The target was a putative pterin-4-alpha-carbinolamine dehydratase from bacteria.

Target sequence: MQTQSARLSDEEIQVRLLGISDWQLERGELQSTFSLASFPQAIFFVDAIAHIAEVEQHHPDIGIAYDKVTLRIATHSAGGITEKDFKLARRVNQLWQVLSAL

The site was a mostly helical surface, with exposed hydrophobic side chains among polar and charged ones. The binder was a 125-residue nanobody, numbered here sequentially rather than by an antibody scheme.

Starting nanobody: DVQLVESGGGLVQPGGSLRLSCAASGRTSSYYIDGWFRQAPGKAREFVVAINSLGSTPDAVSLEGRFTISRDNAKNTVYLQINSLRPEDTAVYYCASIDIDYDPSSGELRFDEYWGQGTLVTVSS

Co-folded model of the target and the binder:
């Protein structure tokens, strides 16, 4: 079943944010910052995120500041936040849990 | 299912070197993280080093630079070069993999974990 990417209402966004408390809405985008122990670890994390984004064909803005990785996610074609944005954020969190346990 | 088979363990003198191999078969994922772990007698298993399918490693530290991971994608094999061996390096060395894939029934992200049987490295006193 294919789901069109419909823009979520403010209320729908706030409810879904409860499921990913490490993310917040900043300037119309889902945003989170992940801290790693080193620059190589930050690059290693970004490599995995890039793979997920490419398979999903939905890409975050990725900022790397030494050992910190900041992700910003929105659906520009919908003019806001959609379910695709939350799906990607949840997948990043799953990845984080696996990689940070190493 | 992915199968991982380690080889290259054995008895070595302090200061010696070994190269461990981990041959993978049955892999279907396009992205995976291979790693080496070790378990000394009576100790918890510990992480040594990892490398992803793109050749990146998450750490520059490999036991004071004595352990180096590499991969040969044509042979689907990961190597661990162990140099300047010490008695405390005596352990069973395990190859492990985390394959990132999608569950075809749900479409959700799946992390499949695989382990080899281990290869024993003994550093004589």
């Amino acid at each position: 079943m294919q789901t069109q990417s419909a823009r979520l209402s403010d209320e729908e966004i706030q409810v879904r944010l409860l499921g990913i408390s490490d993310w917040q809405l900043e300037r119309g985008e889902l945003q989170s910052t992940f801290s790693l122990a080193s620059f190589p670890q930050a690059i290693f994390f970004v490599d995995a995120i890039a793979h997920i984004a490419e398979v999903e064909q939905h890409h975050p803005d990725i900022g790397i500041a030494y050992d910190k990785v900041t992700l910003r996610i929105a659906t520009h074609s919908a003019g806001g936040i959609t379910e695709k944005d939350f799906k990607l954020a949840r997948r990043v969190n799953q990845l984080w849990q696996v990689l940070s346990a190493l | 299912d992915v199968q991982l088979v380690e080889s290259g363990g054995g008895l070595v003198q302090p200061g010696g070197s070994l190269r461990l191999s981990c041959a993978a078969s049955g892999r279907t994922s396009s992205y995976y993280i291979d790693g080496w772990f070790r378990q000394a007698p009576g100790k918890a298993r510990e992480f040594v080093v990892a490398i992803n399918s793109l050749g990146s490693t998450p750490d520059a530290v490999s036991l004071e630079g004595r352990f180096t991971i590499s991969r040969d994608n044509a042979k689907n094999t990961v190597y661990l070069q162990i140099n300047s061996l010490r008695p405390e390096d005596t352990a069973v060395y395990y190859c492990a993999s985390i394959d990132i894939d999608y569950d075809p029934s749900s479409g959700e992200l799946r992390f499949d974990e695989y382990w080899g049987q281990g290869t024993l490295v003994t550093v004589s006193s």

All structures and changes in binding were computed, and none was measured experimentally.

In the starting model, CDR1 placed Tyr31 against target Ala48 and His51, and Ile33 against target Phe44. In CDR2, Asn52 and Pro58 also lay against Phe44, Asn52 and Ser56 hydrogen-bonded to target Asp47, and Asp59 and the Pro58 backbone hydrogen-bonded to target Gln41. CDR3 covered a patch that included target Ile52, Val55, Arg91, Leu95 and Val98.

## Variant 1: Asn52Phe

Asn52Phe was a probable impairment to predicted binding. Binder Asn52 had rested against target Phe44 and hydrogen-bonded to Asp47, whereas the phenylalanine only grazed these residues and Ala48. The nanobody shifted, and its Pro58 lost both the backbone hydrogen bond to target Gln41 and the contact with Phe44. A small polar side chain apparently suited this spot better than a bulky ring with no hydrogen-bond donor.

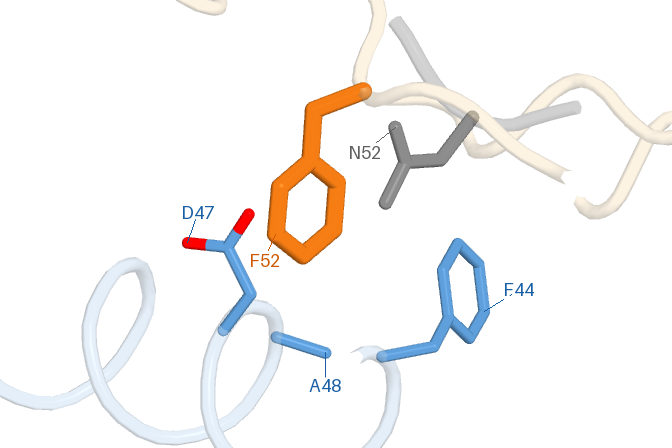
Asn52Phe beside target Phe44, Asp47 and Ala48, with the old side chain in gray, the new one in orange and target residues in blue. The close-ups each come from a single predicted structure, whose polar contacts are dashed; a bond that most other predictions lack is treated as absent in the text.

## Variant 2: Leu109Glu

The Leu109Glu variant was expected to bind less tightly than the running best, still the starting design. In CDR3, Leu109 had leaned on target Ile52 and Arg91. The glutamate could not be placed reliably. Although it might in principle have paired with the arginine, losing hydrophobic cover on Ile52 plausibly mattered more.

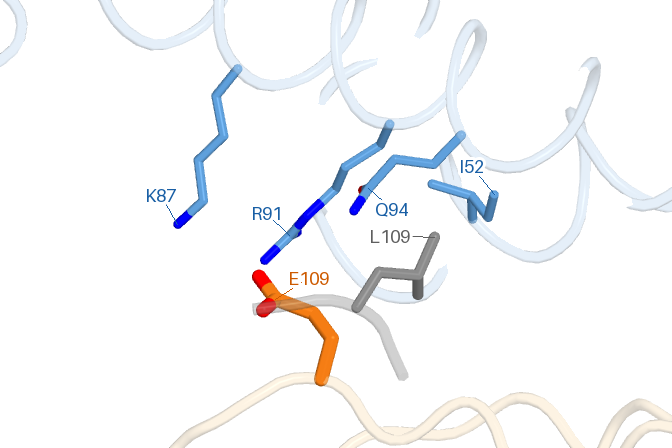
Leu109Glu overlaid on the earlier design's pose, with target Ile52, Lys87, Arg91 and Gln94.

## Variant 3: Ile51Leu

With Ile51Leu in place, the binder was predicted to underperform the running best by a wide margin. Ile51 in CDR2 had only brushed target Phe44, and the variant's pose was uncertain. So little contact did not explain so large a loss, though moving the side chain's branch point may have disturbed the loop's support.

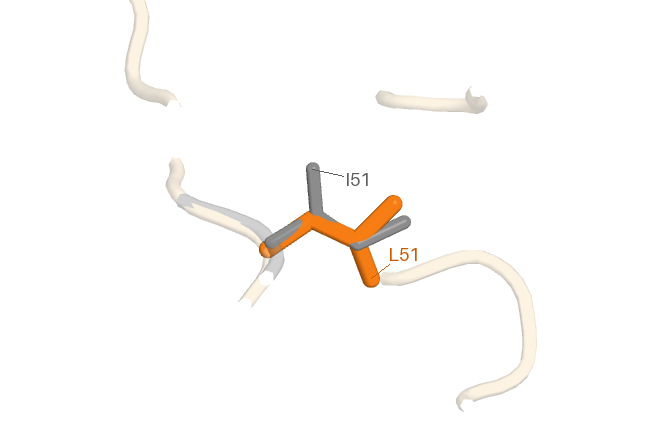
Ile51Leu overlaid on the earlier design's pose, with no target residue near enough to draw.

## Variant 4: Thr57Arg and Asp59Thr

Together, Thr57Arg and Asp59Thr hurt predicted binding. In CDR2, Thr57 had made marginal contact with target Pro40 and Phe44, and Asp59 had hydrogen-bonded to target Gln41. Neither replacement had a dependable modelled position. Disruption of that bond or the loop's more positive charge could have contributed, but the two mutations were not separated.

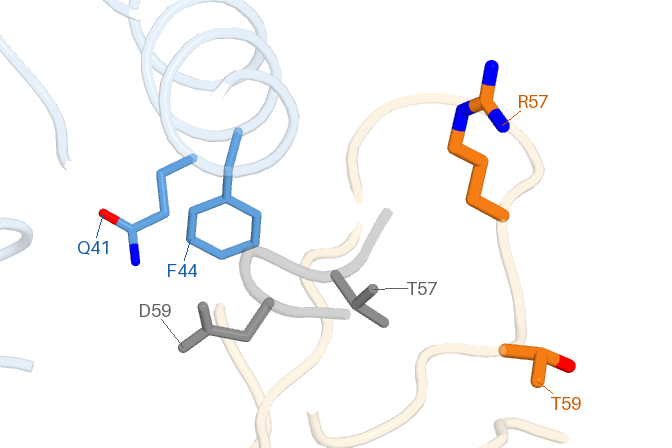
Thr57Arg and Asp59Thr superposed on the earlier design's pose, with target Gln41 and Phe44.

## Variant 5: Pro58Leu

Assessed against the target, the Pro58Leu variant was predicted to bind more strongly than the running best. The CDR2 proline had contacted target Phe44 and shared a backbone hydrogen bond with Gln41. Leucine instead spread across target Pro40, Gln41, Phe44 and Leu102, suggesting that its longer nonpolar side chain covered this patch better. This variant became the running best.

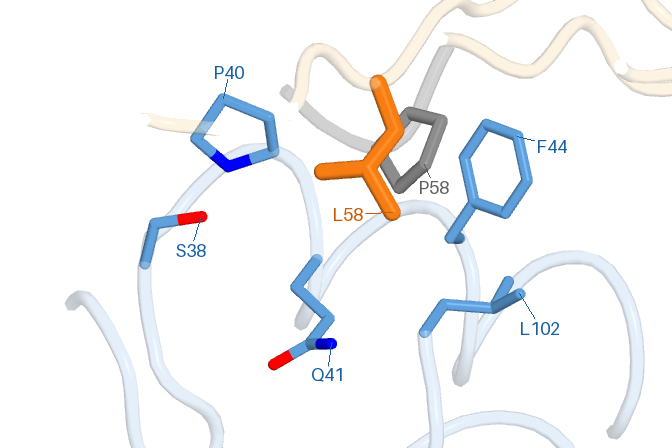
Pro58Leu among target Ser38, Pro40, Gln41, Phe44 and Leu102.

## Variant 6: Ile51Ser and Leu58Tyr

Ile51Ser with Leu58Tyr was computed to be a probable impairment. Ser51, like the isoleucine, hardly reached target Phe44. Tyr58 kept the contacts with target Pro40, Gln41 and Phe44 but not Leu102, which met binder framework residue Phe37 instead. The loss fitted the earlier sensitivity of binder position 51, although the bulkier tyrosine could also have been responsible.

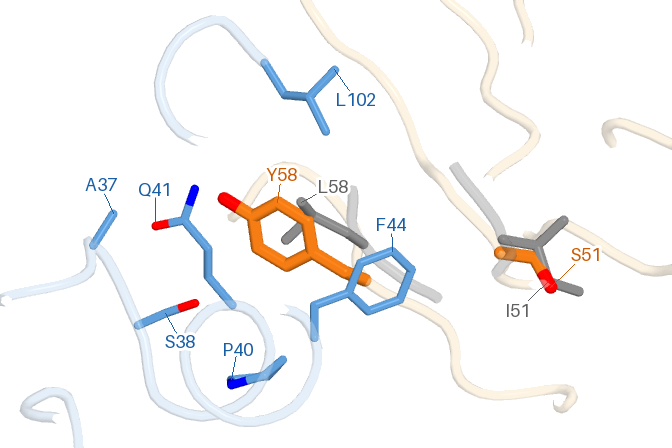
Ile51Ser and Leu58Tyr, with target residues including Pro40, Gln41, Phe44 and Leu102.

## Variant 7: Glu108Tyr

The Glu108Tyr variant was expected to bind far less tightly than the running best. Glu108 in CDR3 had only skimmed target Arg91, and no trustworthy pose emerged for the tyrosine. Direct contacts did not account for the drop. The acid may have offered longer-range attraction to the arginine or helped maintain the loop's shape.

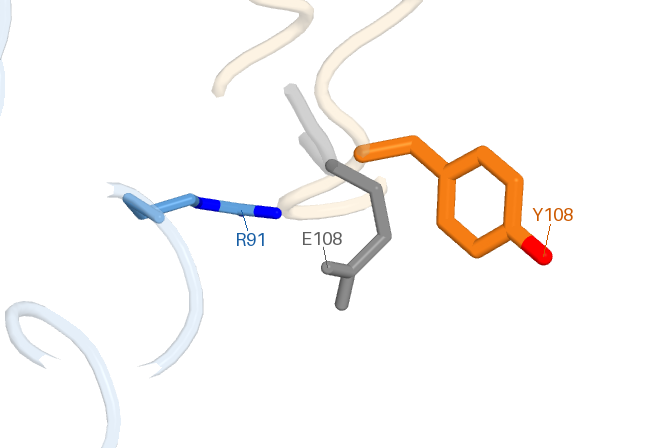
Glu108Tyr near target Arg91.

## Variant 8: Tyr31Phe and Ile100Phe

With Tyr31Phe and Ile100Phe in place, the binder outperformed the running best in the predictions. In CDR1, Phe31 lay against target Asp47, Ala48 and His51, as Tyr31 had in the running best. In CDR3, Ile100 had scarcely reached target Ala48, His51, Ile52 and Leu95, whereas Phe100 settled against them. The larger ring probably filled spare space, though neither mutation was tested alone. Both were carried forward.

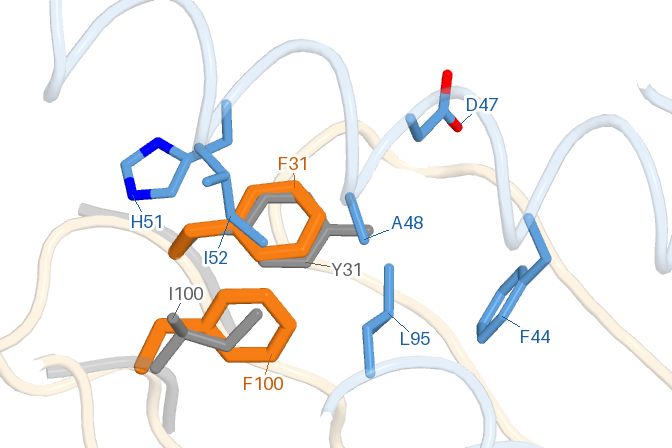
Tyr31Phe and Ile100Phe with target Phe44, Asp47, Ala48, His51, Ile52 and Leu95.

## Variant 9: Leu58Ala and Glu108Asp

The combination of Leu58Ala and Glu108Asp was about neutral for predicted binding. Ala58 kept target Gln41 and Phe44 but lost Pro40, while Asp108 retained the negative charge and the faint contact with target Arg91.

Elsewhere, binder Asp59 gained a backbone hydrogen bond to target Gln41, and binder Ile98 reached target Leu102. Binder Phe31, Phe47 and Ser56 lost their packing against target Asp47, Leu102 and Phe44, respectively. These gains and losses may have cancelled, and the pair was not kept.

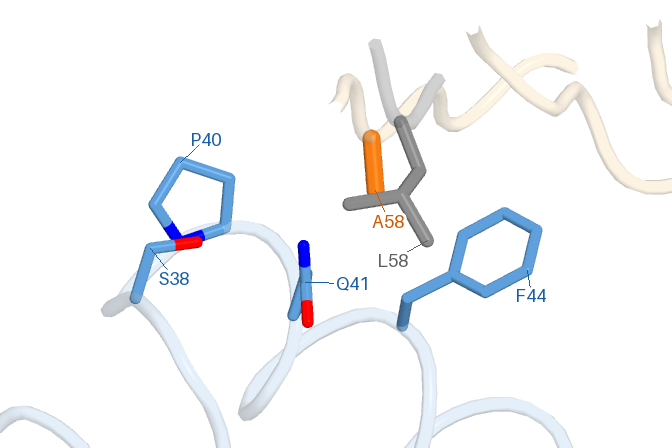
Leu58Ala beside target Ser38, Pro40, Gln41 and Phe44.

## Variant 10: Leu109Phe

When its binding was computed, the Leu109Phe variant held the target about as strongly as the running best. The ring preserved leucine's contacts with target Ile52 and Arg91 and added His51, Val55 and Glu56. Binder Phe111 gained target Ile52, while binder Phe47 lost target Leu102. The wider footprint brought no clear benefit, so leucine seemed to supply enough hydrophobic cover, and it stayed.

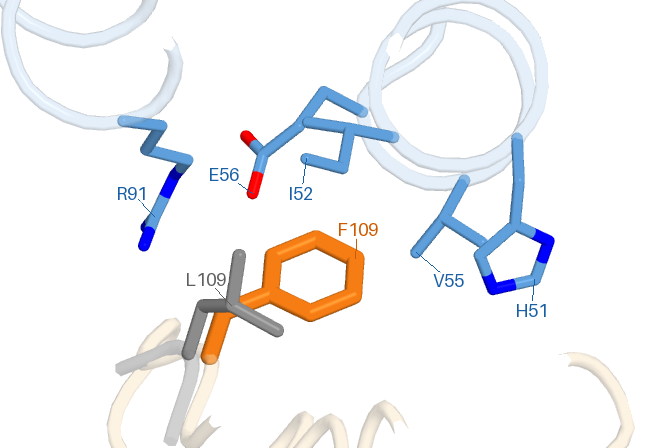
Leu109Phe with target His51, Ile52, Val55, Glu56 and Arg91.

## Variant 11: Ser56Arg

Ser56Arg was a probable improvement in modelled binding. Ser56 in CDR2 had touched target Phe44 and hydrogen-bonded to Asp47. Arginine formed a salt bridge with that aspartate and lay along target Ile43, Phe44 and Asp47, and binder Phe111 also picked up target Ile52. A long side chain ending in a positive charge likely suited an acid bordered by hydrophobic residues. The mutation joined the running best.

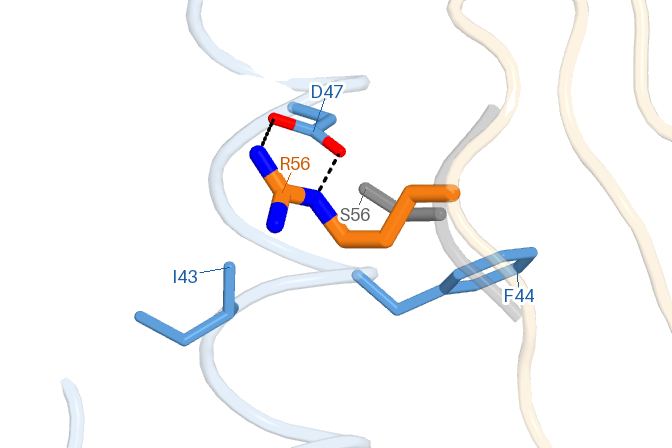
Ser56Arg beside target Ile43, Phe44 and Asp47.

## Variant 12: Ser29Ala

The Ser29Ala variant was expected to bind about as well as the running best. Neither residue at this CDR1 position made persistent contact with the target, so removing the hydroxyl presumably took nothing from the interface. Serine was retained.

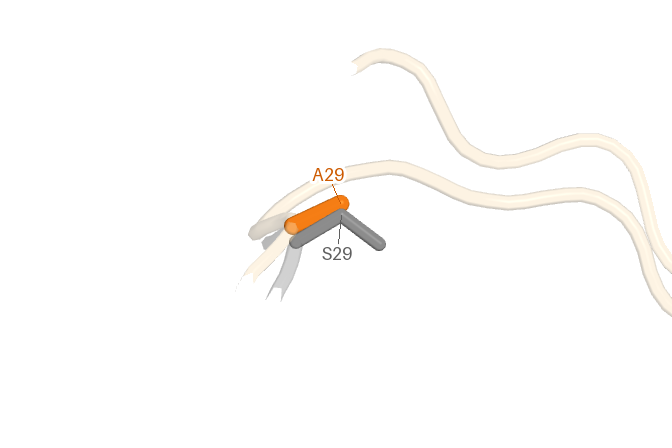
Ser29Ala, with no target residue close enough to show.

## Variant 13: Leu54Ile

With Leu54Ile in place, the binder roughly matched the running best in predicted binding. Both isomers rested against target Asp47 from CDR2, suggesting that this contact was indifferent to where the side chain branched. The mutation was not carried forward.

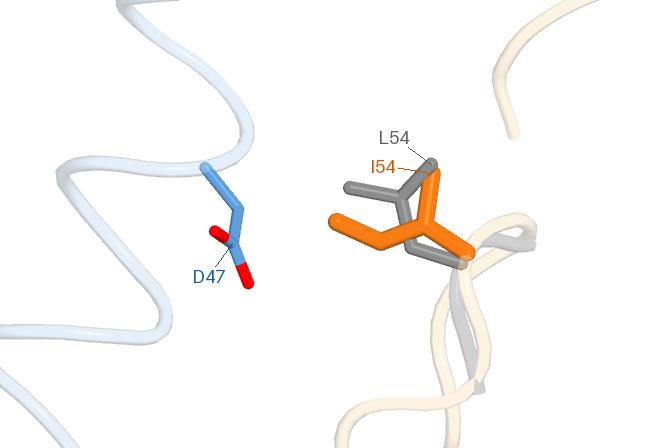
Leu54Ile next to target Asp47.

## Variant 14: Phe100His

The Phe100His change severely hurt predicted binding. Binder Phe100 had engaged target Ala48, His51, Ile52 and Leu95, but histidine kept only Ile52, and binder Phe111 also came away from target Val98. The smaller, more polar ring was probably a poor match for this largely nonpolar patch. Phe100 stayed.

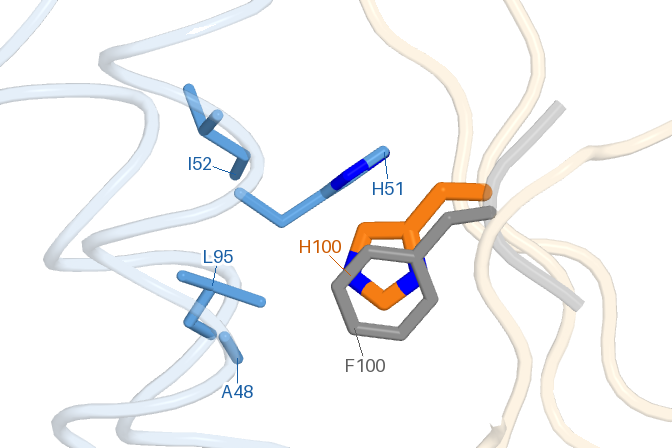
Phe100His among target Ala48, His51, Ile52 and Leu95.

## Variant 15: Gly107Gln

Assessed for binding to the target, the Gly107Gln variant was predicted to be about level with the running best. This CDR3 position hydrogen-bonded to target Arg91 through its backbone both before and after the mutation. Such a bond needs no particular side chain, which may explain the tolerance. Glycine was kept.

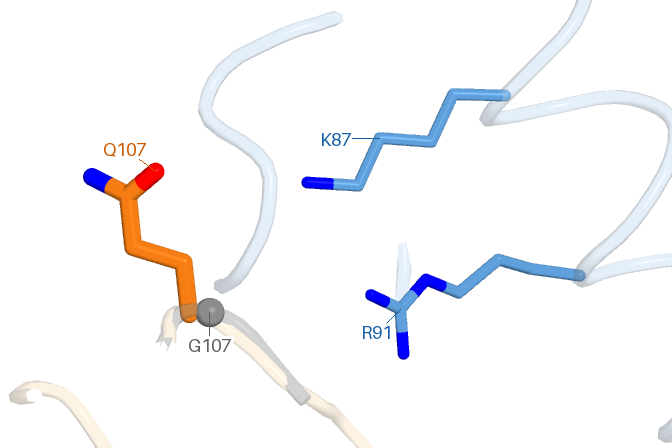
Gly107Gln near target Lys87 and Arg91.

## Variant 16: Thr57Leu and Phe111Glu

Thr57Leu with Phe111Glu was a probable impairment, and by computation a large one. Binder position 57 remained at the fringe of target Phe44. In CDR3, Phe111 had covered target Ile52, Gln94, Leu95 and Val98, whereas glutamate reached only Val98. Binder Phe100 also lost target Ala48 and His51, and binder Phe37 lost target Leu102. Placing a charge on a hydrophobic surface seemed the likelier cause, although the mutations were not isolated. Neither was kept.

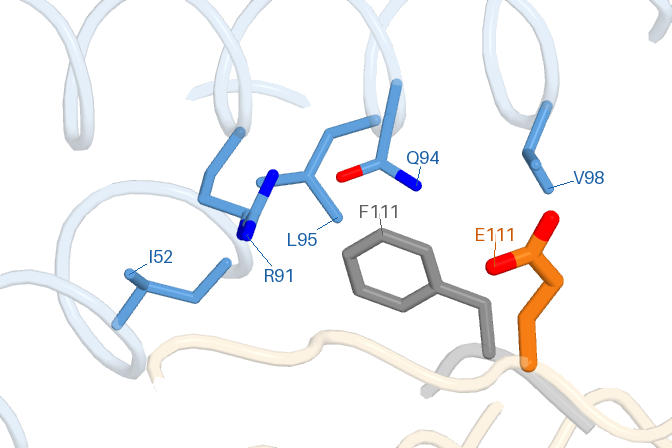
Phe111Glu with target Ile52, Arg91, Gln94, Leu95 and Val98.

## The resulting design

The best design overall was variant 11, which carried Tyr31Phe, Ser56Arg, Pro58Leu and Ile100Phe. It was predicted to bind far better than the starting nanobody, and its interface was modelled with confidence.

Final nanobody: DVQLVESGGGLVQPGGSLRLSCAASGRTSSFYIDGWFRQAPGKAREFVVAINSLGRTLDAVSLEGRFTISRDNAKNTVYLQINSLRPEDTAVYYCASIDFDYDPSSGELRFDEYWGQGTLVTVSS

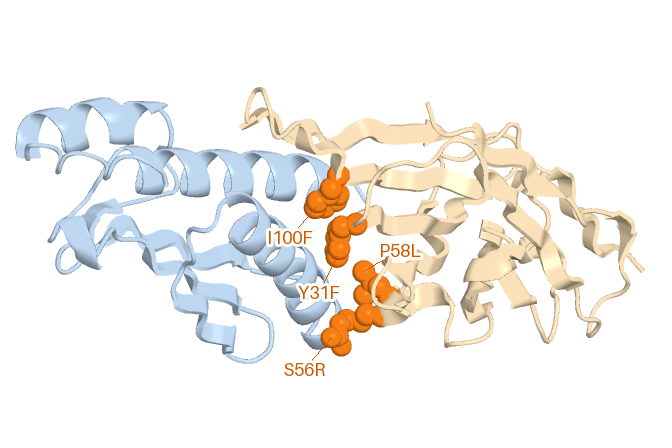
The final complex, with the target in pale blue, the binder in pale orange and the side chains that differ from the start as orange spheres.

## What the predictions favored

The predictions favored hydrophobic cover over target Ala48, Ile52, Leu95 and Val98. Binder Phe100 and Phe111 supplied much of it, flanked by Phe31, Ile98 and either leucine or phenylalanine at 109. Around target Phe44 and Asp47, they favored mixed chemistry from CDR2: a small hydrogen-bonding asparagine at 52, a salt-bridging arginine at 56 and leucine over proline at 58, although alanine at 58 was tolerated alongside Glu108Asp.

Binder positions 29, 54 and 107 accepted the substitutions tried. Ile51 and an acidic residue at 108 appeared worth preserving in the binder despite their scant contact with the target. The binder changes to avoid were a bulky ring at 52, histidine at 100 and glutamate at 109. On the less certain evidence of paired mutations, the predictions also disfavored glutamate at 111 and Thr57Arg combined with Asp59Thr.